# Reshaping a strand-built face against a greasy, arginine-edged site

The target is the CGNR zinc finger domain-containing protein from Actinomycetes; the sequence below may be one domain of it. The site poses a mixed problem. Much of it is hydrophobic, with aromatic rings, leucines and prolines that reward close burial, but an arginine, asparagines and exposed backbone interrupt the greasy surface and need polar partners. A binder has to satisfy both without putting the wrong chemistry in either place.

Every structure and every effect on binding described here is a model's reasonable guess, not a laboratory measurement.

Target: MTLESDPITSQRTLNSYVANWADLALRLVNELATGWARGRPHPPPTDAAAILRVIRPAQTLAHGVHIAPLTEDDALDLAATVTRLRAAIDACVDGEVQDAAEILNEVMAANHAVPNLHRHPGMPFIFAFHTGDHTGAQARAADMAASLALVIGSGREARLRRCEAARCDRVFYDTTRNASRRFCDLQCQNRAKASAHRARRASTLTDRAE

Starting binder: MENFKLKYKNVERDKDGKIKDILYLYKDPDTGDYLVIFISFEDGIIQILIVEKTKNGLYLKMYEYKLK

Modelled complex:
Amino acid sequence: MTLESDPITSQRTLNSYVANWADLALRLVNELATGWARGRPHPPPTDAAAILRVIRPAQTLAHGVHIAPLTEDDALDLAATVTRLRAAIDACVDGEVQDAAEILNEVMAANHAVPNLHRHPGMPFIFAFHTGDHTGAQARAADMAASLALVIGSGREARLRRCEAARCDRVFYDTTRNASRRFCDLQCQNRAKASAHRARRASTLTDRAE
Amino acid sequence: MENFKLKYKNVERDKDGKIKDILYLYKDPDTGDYLVIFISFEDGIIQILIVEKTKNGLYLKMYEYKLK
């Protein structure tokens, strides 16, 4: 059931908009607002240059959309936004969907999110929630917050998940058919299997200590 | 009542000149609400995005339907 003969065409739907910007939001949350990752401490960077070094490689998604370049001041603003996006995702995972929506509404309002069409000469129009007047931080914040709000607004909030492995707070969007994904990656899945095996062995020893 | 006025329309065509998709972007000038209608003949879907301004922020809702 193989799929795309032209993934660029499929990426222009409203689903593609949401998927692209929600993916960026989750990647930035994992880099900038996640203190435990894959069983290890993950202290987020706090200076602007370090934050930019994290953000720039994660950004593969501004294809055909006009977005102002990031400055060091933008990096600090965007890192603060990503902390708020983390709070919204955590609220959503914890079943507090209204709290998540309120945080996302605050981020959208603060960044002047508005539906818009962008066009470069000779290119198709691209849908976004920012204009040419947005700073690099504002544009990215607006679209990331809008995309997460659309995950909720399309009834897909249960697919926003936090990794279930010990000492991992990474977040992901579950694309599996039955919404059954529990771990952010294979490493955490393997760590959880090893932990469950140790727990069964300990339980067996306790049962025999009559 | 809603008073949506068309702000943008975009029609994309394939290499044979057949319509591939259409996007309508409407705005209600009184409320500031938006309505986006996206029709993909290639994917066989219609998507409707509602953007409403409330006193507590924006409310975003998206619906998807199959074309026949």
């Amino acid at each position: 059931m193989t799929l795309e003969s032209d993934p660029i065409t499929s990426q222009r739907t409203l689903n593609s908009y949401v998927a692209n910007w929600a993916d960026l939001a989750l990647r930035l949350v994992n880099e900038l607002a996640t203190g435990w990752a894959r069983g290890r401490p993950h202290p987020p960077p706090t200076d602007a240059a370090a934050i930019l070094r994290v953000i720039r490689p994660a950004q593969t998604l501004a294809h055909g959309v006009h977005i102002a370049p990031l400055t060091e001041d933008d990096a600090l603003d965007l890192a603060a936004t990503v902390t708020r996006l983390r709070a919204a995702i955590d609220a959503c995972v914890d079943g507090e969907v209204q709290d998540a929506a309120e945080i996302l509404n605050e981020v959208m309002a603060a960044n002047h999110a508005v539906p818009n069409l962008h066009r470069h000469p000779g290119m198709p129009f691209i849908f976004a929630f920012h204009t040419g007047d947005h700073t690099g931080a504002q544009a990215r914040a607006a679209d990331m917050a809008a995309s997460l709000a659309l995950v909720i607004g399309s009834g897909r909030e249960a697919r926003l998940r936090r990794c279930e492995a010990a000492r991992c707070d990474r977040v992901f969007y579950d694309t599996t058919r039955n919404a059954s994904r529990r771990f952010c990656d294979l490493q955490c899945q393997n760590r959880a299997k090893a932990s469950a095996h140790r727990a069964r062995r300990a339980s067996t020893l306790t049962d025999r200590a009559e | 009542m809603e008073n949506f006025k068309l702000k943008y329309k975009n029609v994309e065509r394939d290499k044979d000149g057949k319509i591939k998709d259409i996007l309508y972007l409407y705005k209600d000038p009184d409320t500031g609400d938006y309505l986006v209608i996206f029709i993909s003949f290639e994917d066989g879907i219609i998507q409707i995005l509602i953007v409403e301004k409330t006193k507590n922020g924006l409310y975003l809702k998206m619906y998807e339907y199959k074309l026949k």

The binder is a 68-residue minibinder that meets the site with five strands. On the target, L14, L117, F127, F129 and L150 supply much of the hydrophobic surface, P115 lies in a loop, and R12 and N15 offer polar contacts. In the starting model, binder residues V36, L49 and L60 cover hydrophobic surface, while E12 pairs with R12 and Q47 and E64 hydrogen-bond to N15. Each variant below is compared with the baseline, the best design so far.

## Y8Q with D21S

Binder Y8, on strand 1, lies against target L117. D21, on strand 2, comes only marginally near target R12. This variant changes both, to glutamine and serine.

In the Y8Q and D21S variant, the binder's predicted hold on the target is stronger, and it becomes the baseline. Q8 keeps the contact with L117 and adds a side-chain hydrogen bond to that residue's backbone, while S21 makes no steady contact. The new hydrogen bond is a plausible reason, though this pair alone cannot separate the two mutations.

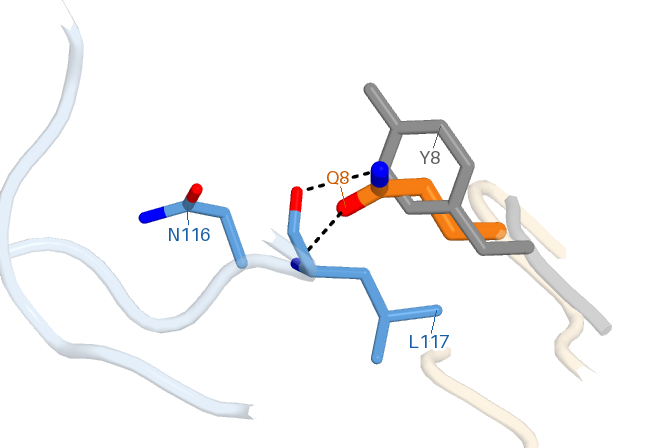
Close-up of Y8Q, with the old side chain in gray, the new one in orange and target residues N116 and L117 in blue. Here and below, any dashes link polar atoms that lie close in one sampled model; the text follows the consensus of the predictions, so the two can differ.

## V36L

V36 sits on strand 3 of the binder, against target F127. Leucine is also hydrophobic, but larger.

With V36L, the binder may well bind the target less avidly, on the model's estimate, so the baseline stands. L36 still meets F127 and also reaches L14, but binder L23 loses F127 and M62 loses a backbone hydrogen bond to G153. Perhaps the extra bulk disturbs neighbors that valine accommodates.

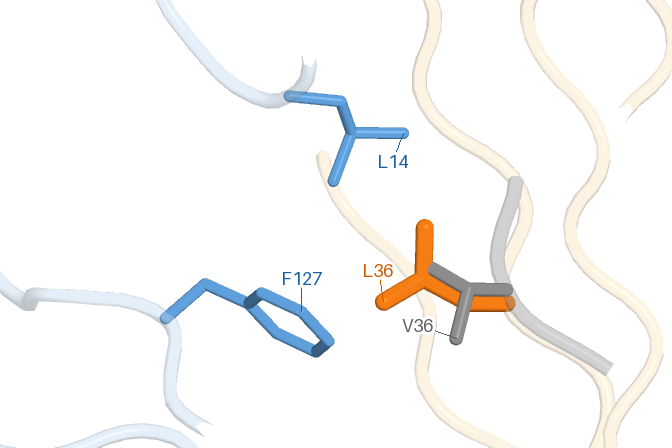
Close-up of V36L beside target residues L14 and F127.

## Q8Y

This mutation returns position 8 to tyrosine while leaving S21 in place. The Q8 it replaces touches L117 and hydrogen-bonds to its backbone.

Note re Q8Y: predicted to weaken affinity for the target. The baseline is kept. Y8 retains the hydrophobic contact but not the hydrogen bond, and binder E64 also loses its hydrogen bond to N15. Because only position 8 changes, this supports a real contribution from Q8, probably through its polar amide.

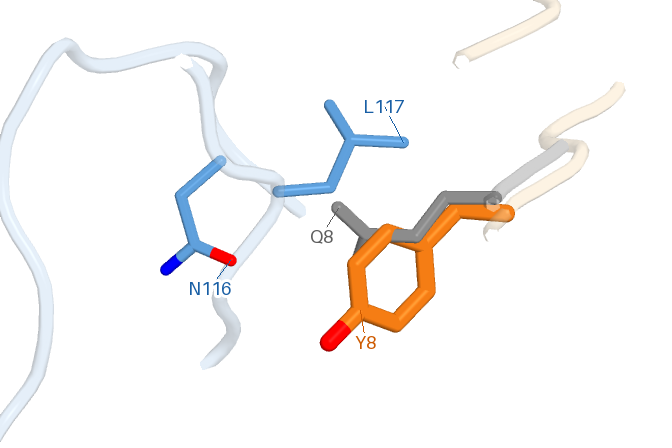
Close-up of Q8Y beside target residues N116 and L117.

## V36I, L49Y and K61R

Three binder positions change together. V36 covers F127; L49, on strand 4, covers F127 and F129; K61, on strand 5, grazes G153.

V36I, L49Y and K61R together yield a binder that, compared to the baseline, is predicted to grip the target far less firmly. They are not carried forward. The binder shifts in the model. I36 touches P115 and F127, and Y49 reaches L150 and hydrogen-bonds to N15, but F38 loses R12 and L14, and Q47 loses its hydrogen bond to the backbone of L14. Tyrosine's bulk and polar hydroxyl may fit poorly where L49 was, but the mutations cannot be judged separately.

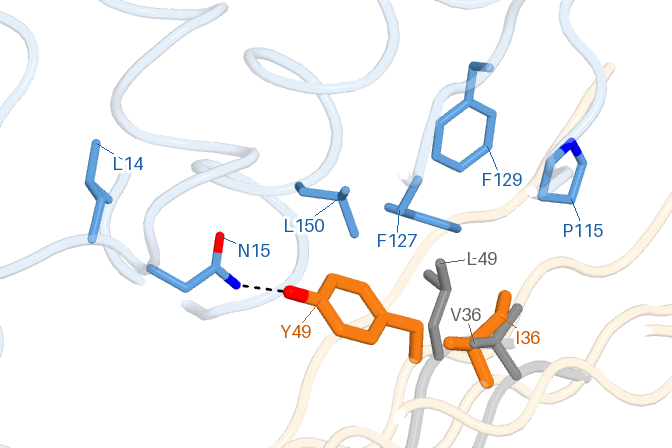
Close-up of V36I and L49Y, with target residues including L14, N15, F127, F129 and L150.

## Q8F, F38Q and E42Q

Here Q8 gives up its polar group, F38 on strand 3 gives up its ring, and E42, in a loop, gives up its charge. In the baseline, F38 lies against R12, T13 and L14, and E42 forms a salt bridge with R12.

Swapping in Q8F, F38Q and E42Q will, by prediction, leave the binder a much weaker binder of the target. The baseline holds. The model cannot place this variant reliably, so there are no new contacts to interpret. Losing a hydrophobic ring and a negative charge near R12 could both hurt, but their shares are unknown.

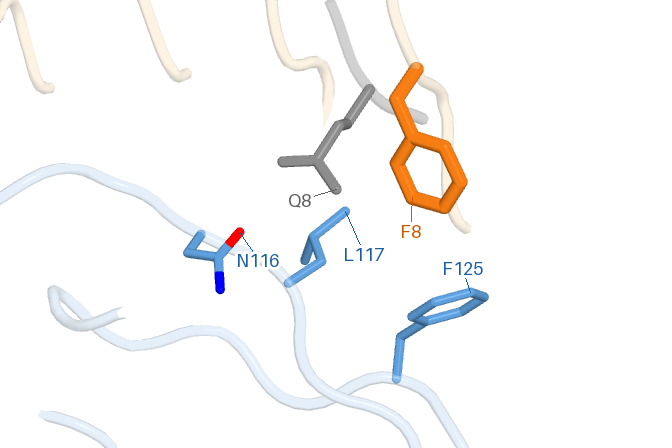
Close-up of Q8F near target residues N116, L117 and F125.

## L23I

L23, on strand 2 of the binder, touches target L117 and F127. Isoleucine keeps the size and greasiness but moves the branch closer to the backbone.

In the L23I variant, the binder's predicted hold on the target is stronger, and I23 joins the baseline. I23 itself keeps only L117. Elsewhere, F38 gains F127 but loses R12, E12 now lies against R12, and L49 reaches L14, while E64 loses its hydrogen bond to N15 and M62 its backbone bond to G153. With gains and losses so mixed, the contacts do not clearly explain the improvement.

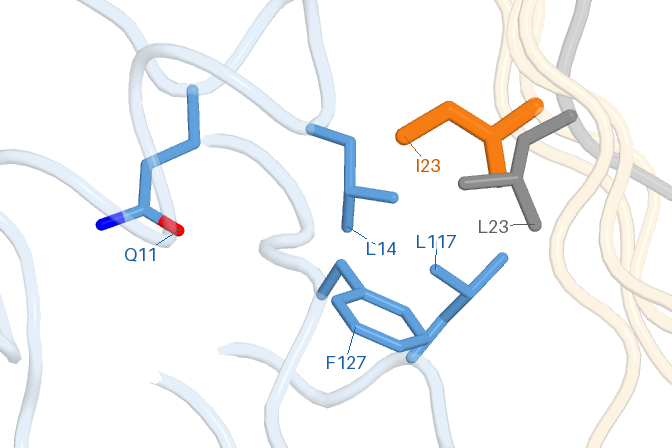
Close-up of L23I, with target residues Q11, L14, L117 and F127.

## N56E

N56 lies in a binder loop, only grazing target N105. Glutamate adds length and a negative charge.

With N56E, the binder may well bind the target just as before, according to the model, and the baseline is retained. E56 makes the same slight approach to N105 and comes near E106. A charge with no firm partner probably has little to contribute here.

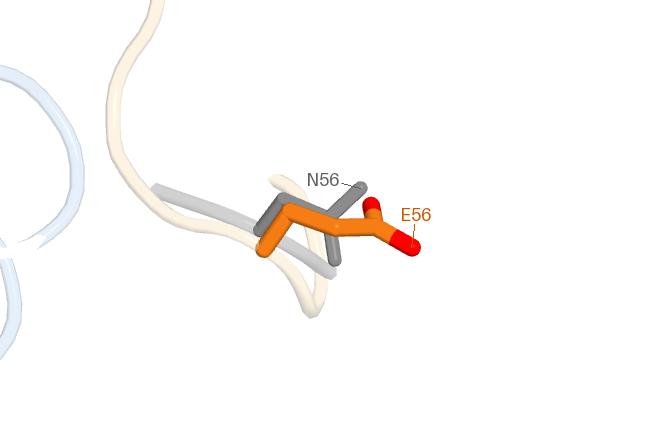
Close-up of N56E in its binder loop, where no target residue is near enough to be drawn.

## E12A with L58I

E12, on strand 1, lies against R12 of the target, and L58, on strand 5, against A113. One mutation removes a charged side chain; the other reshapes a hydrophobic one.

Note re E12A and L58I: the pair is predicted to leave affinity for the target as is, and neither is carried forward. A12 makes no steady contact, whereas I58 touches M108, A109 and A113, and binder Y59 gains N105. A loss at one edge may be offset by new hydrophobic contact at another, but the pair does not show whether either mutation is neutral alone.

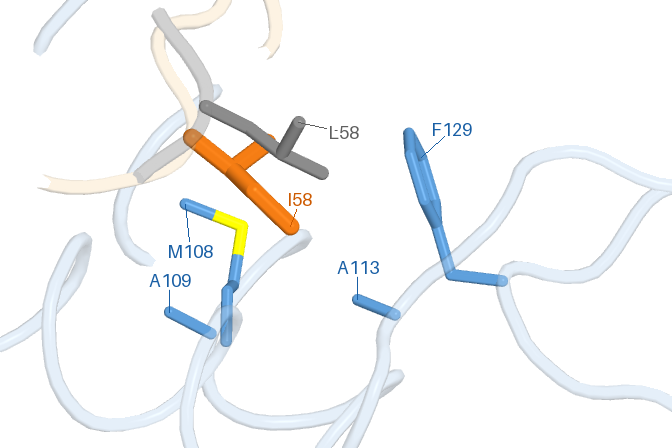
Close-up of L58I, with target residues M108, A109, A113 and F129.

## F38Y

F38 on strand 3 touches target T13, L14 and F127. Tyrosine keeps the ring and adds a hydroxyl.

F38Y yields a binder that, compared to the baseline, is predicted to grip the target less firmly, so F38 stays. Y38 gains contact with R12 and a side-chain hydrogen bond to its backbone, but gives up F127; E12 also loses R12, and L49 loses L14. The hydrogen bond apparently does not repay the hydrophobic contact lost.

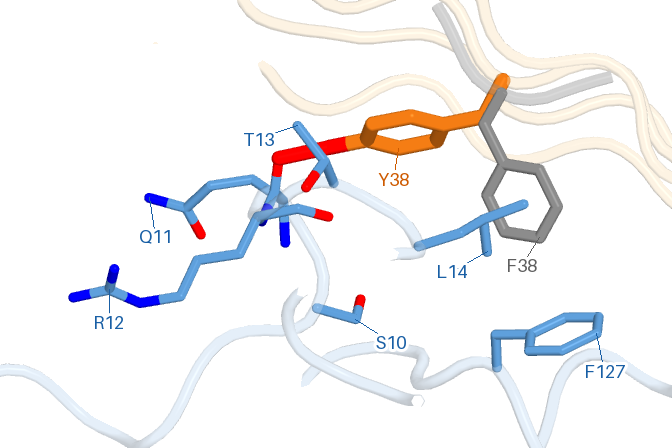
Close-up of F38Y, with target residues including R12, T13, L14 and F127.

## S21A with L60Q

In the current baseline S21 touches R12. L60, on strand 5, is buried among target M108, F129, A146 and L150. The variant removes a hydroxyl at the first position and puts a polar amide at the second.

Swapping in S21A and L60Q will, the model suggests, leave the binder a far weaker binder of the target. The baseline is unchanged. A21 still meets R12. Q60 hydrogen-bonds to the backbone of A146 but keeps only L150 of its hydrophobic contacts. The polar amide in a greasy pocket is the likelier culprit, though the pairing leaves that unproven.

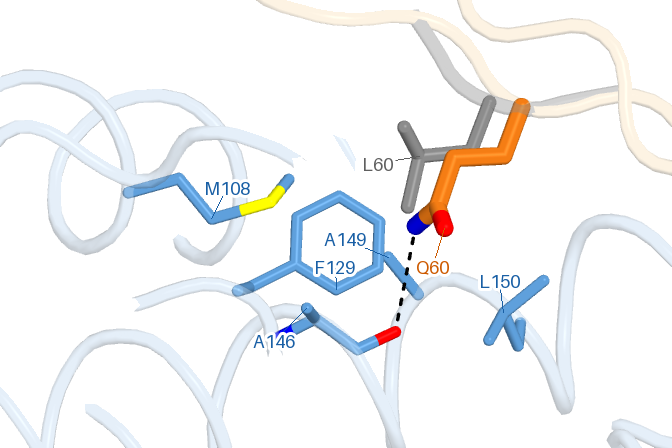
Close-up of L60Q among target residues M108, F129, A146, A149 and L150.

## N10F with L25N

N10, on strand 1, lies against target F125, and L25, on strand 2, against P115 and N116. This variant puts a large hydrophobic side chain at the first and a polar one at the second.

In the N10F and L25N variant, the binder's predicted hold on the target is far weaker, and the baseline remains. No reliable placement emerges, so new contacts cannot be read. Losing L25's hydrophobic cover over P115 may matter, but N10F could equally be responsible.

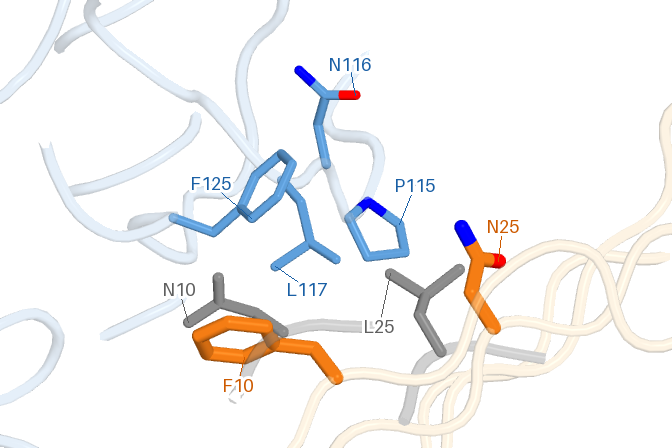
Close-up of N10F and L25N, with target residues P115, N116, L117 and F125.

## E42Q with L58M

E42 has no steady partner in the current baseline, and L58 touches A113. Glutamine removes the loop's charge, and methionine gives strand 5 a more flexible hydrophobic side chain.

With E42Q and L58M, the binder may well bind the target much less avidly, as modelled, so both are dropped. Again the binder cannot be placed with any certainty. The modest contacts of the old residues do not explain so large a drop.

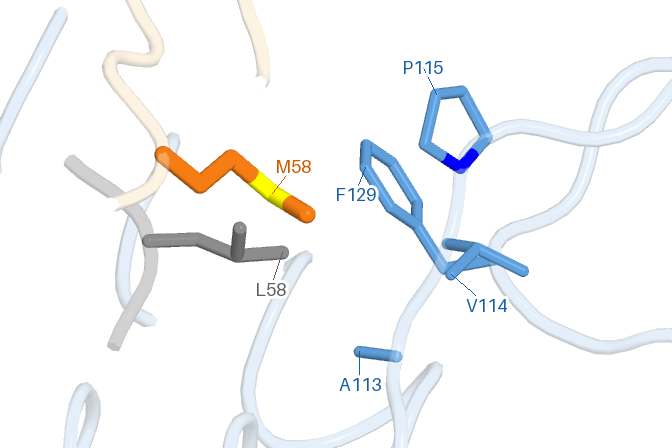
Close-up of L58M, with target residues A113, V114, P115 and F129.

## N10Q, L25P and L49I

N10 meets F125, L25 meets P115 and N116, and L49 meets L14, F127 and F129. All three change at once.

Note re N10Q, L25P and L49I: together they are predicted to weaken affinity for the target greatly, and the baseline survives. The binder moves. P25 has no steady contact, Q10 only skims L117 and F125, and I49 touches F127 and L150. K5 gains a salt bridge with D133, but Q8 loses L117 altogether. Proline, which lacks a backbone NH, may disrupt strand 2, though the other changes could contribute.

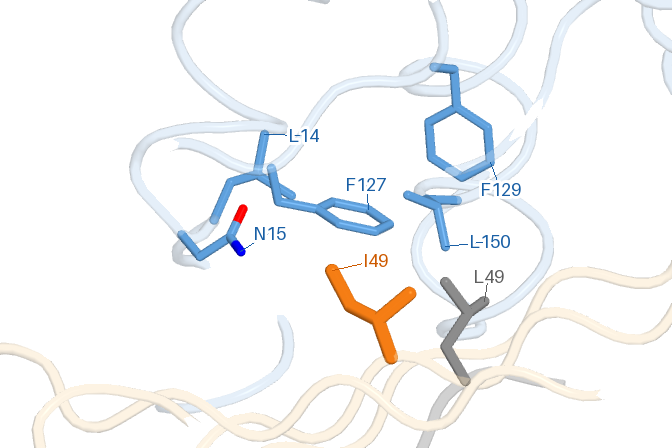
Close-up of L49I, with target residues L14, N15, F127, F129 and L150.

## K20L, L60F and M62P

K20, on strand 2, has no steady contact. L60 fills the pocket of M108, F129, A146 and L150, and M62, also on strand 5, touches L14. The variant swaps a charge for a hydrophobic group, a leucine for an aromatic ring, and a flexible side chain for a rigid one.

K20L, L60F and M62P yield a binder that, compared to the baseline, is predicted to grip the target more firmly; all three are carried forward. F60 keeps all four pocket contacts, and P62 trades L14 for G153 and S154. E64 regains its hydrogen bond to N15, while L49 exchanges F127 and F129 for L150. The larger ring may fill the pocket better, but the credit belongs to the trio.

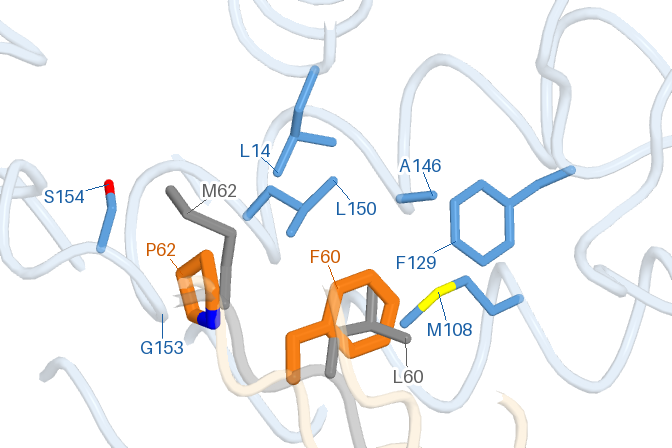
Close-up of L60F and M62P, with target residues including M108, F129, L150, G153 and S154.

## N3G, D28N and S40N

N3, in a loop, and D28, on strand 2, have no steady target contact. S40, on strand 3, just reaches T13.

Swapping in N3G, D28N and S40N will, by prediction, leave the binder an equally good binder of the target, so the baseline stays. G3 and N28 remain without contacts, N40 lies more fully against T13, and L20 gains R12. These small edge contacts seem to add little.

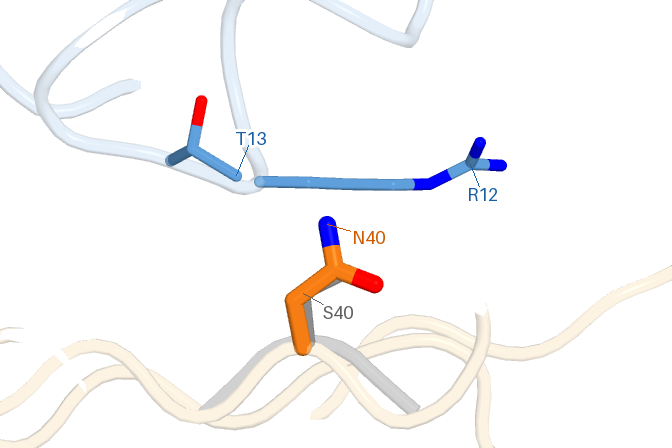
Close-up of S40N beside target residues R12 and T13.

## The best design

The best design carries Y8Q, K20L, D21S, L23I, L60F and M62P, and is predicted to bind far better than the starting binder.

Final binder: MENFKLKQKNVERDKDGKILSIIYLYKDPDTGDYLVIFISFEDGIIQILIVEKTKNGLYFKPYEYKLK

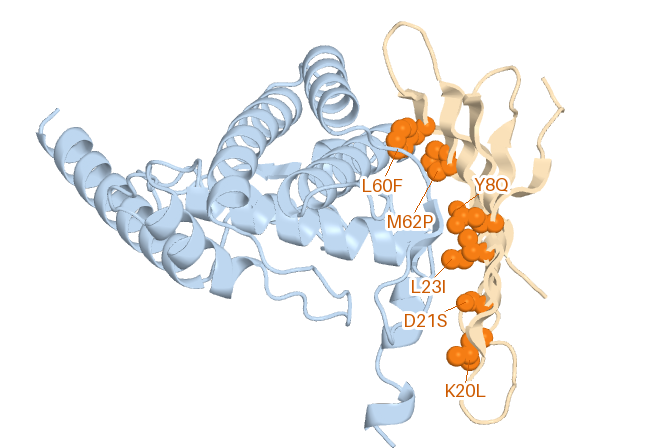
The whole final complex, with the target in pale blue, the binder in pale orange and the side chains that differ from the start as orange spheres.

## What this target wants from a binder

The predictions favor a hydrophobic center with selective polar contacts around it. Position 60 is the deepest anchor: it wants a large hydrophobic side chain against M108, F129, A146 and L150. Phenylalanine arrives in a favorable trio, and glutamine in a very unfavorable pair. Position 38 wants phenylalanine, since tyrosine alone is predicted to be worse. Position 36 favors compact valine over leucine, and position 23 favors isoleucine over leucine.

At position 8, glutamine is the better choice over tyrosine, matching its hydrogen bond to the backbone of L117. Q47 and E64 are never varied, but their modelled hydrogen bonds to N15 make them sensible to keep. E12 can pair with R12, yet its loss alongside L58I costs nothing overall, so its own value is open.

Leucine is the safest choice at positions 25 and 49: every replacement there comes with a large predicted loss, though always in company. N10 and E42 deserve similar caution for the same reason. Proline at 62 belongs to a favorable trio, while proline at 25 belongs to a failing one, so its effect may depend on position. The main things to avoid are polar groups in the hydrophobic pocket, added bulk at position 36, and expecting much from loop positions such as 56 that have no firm contact with the target.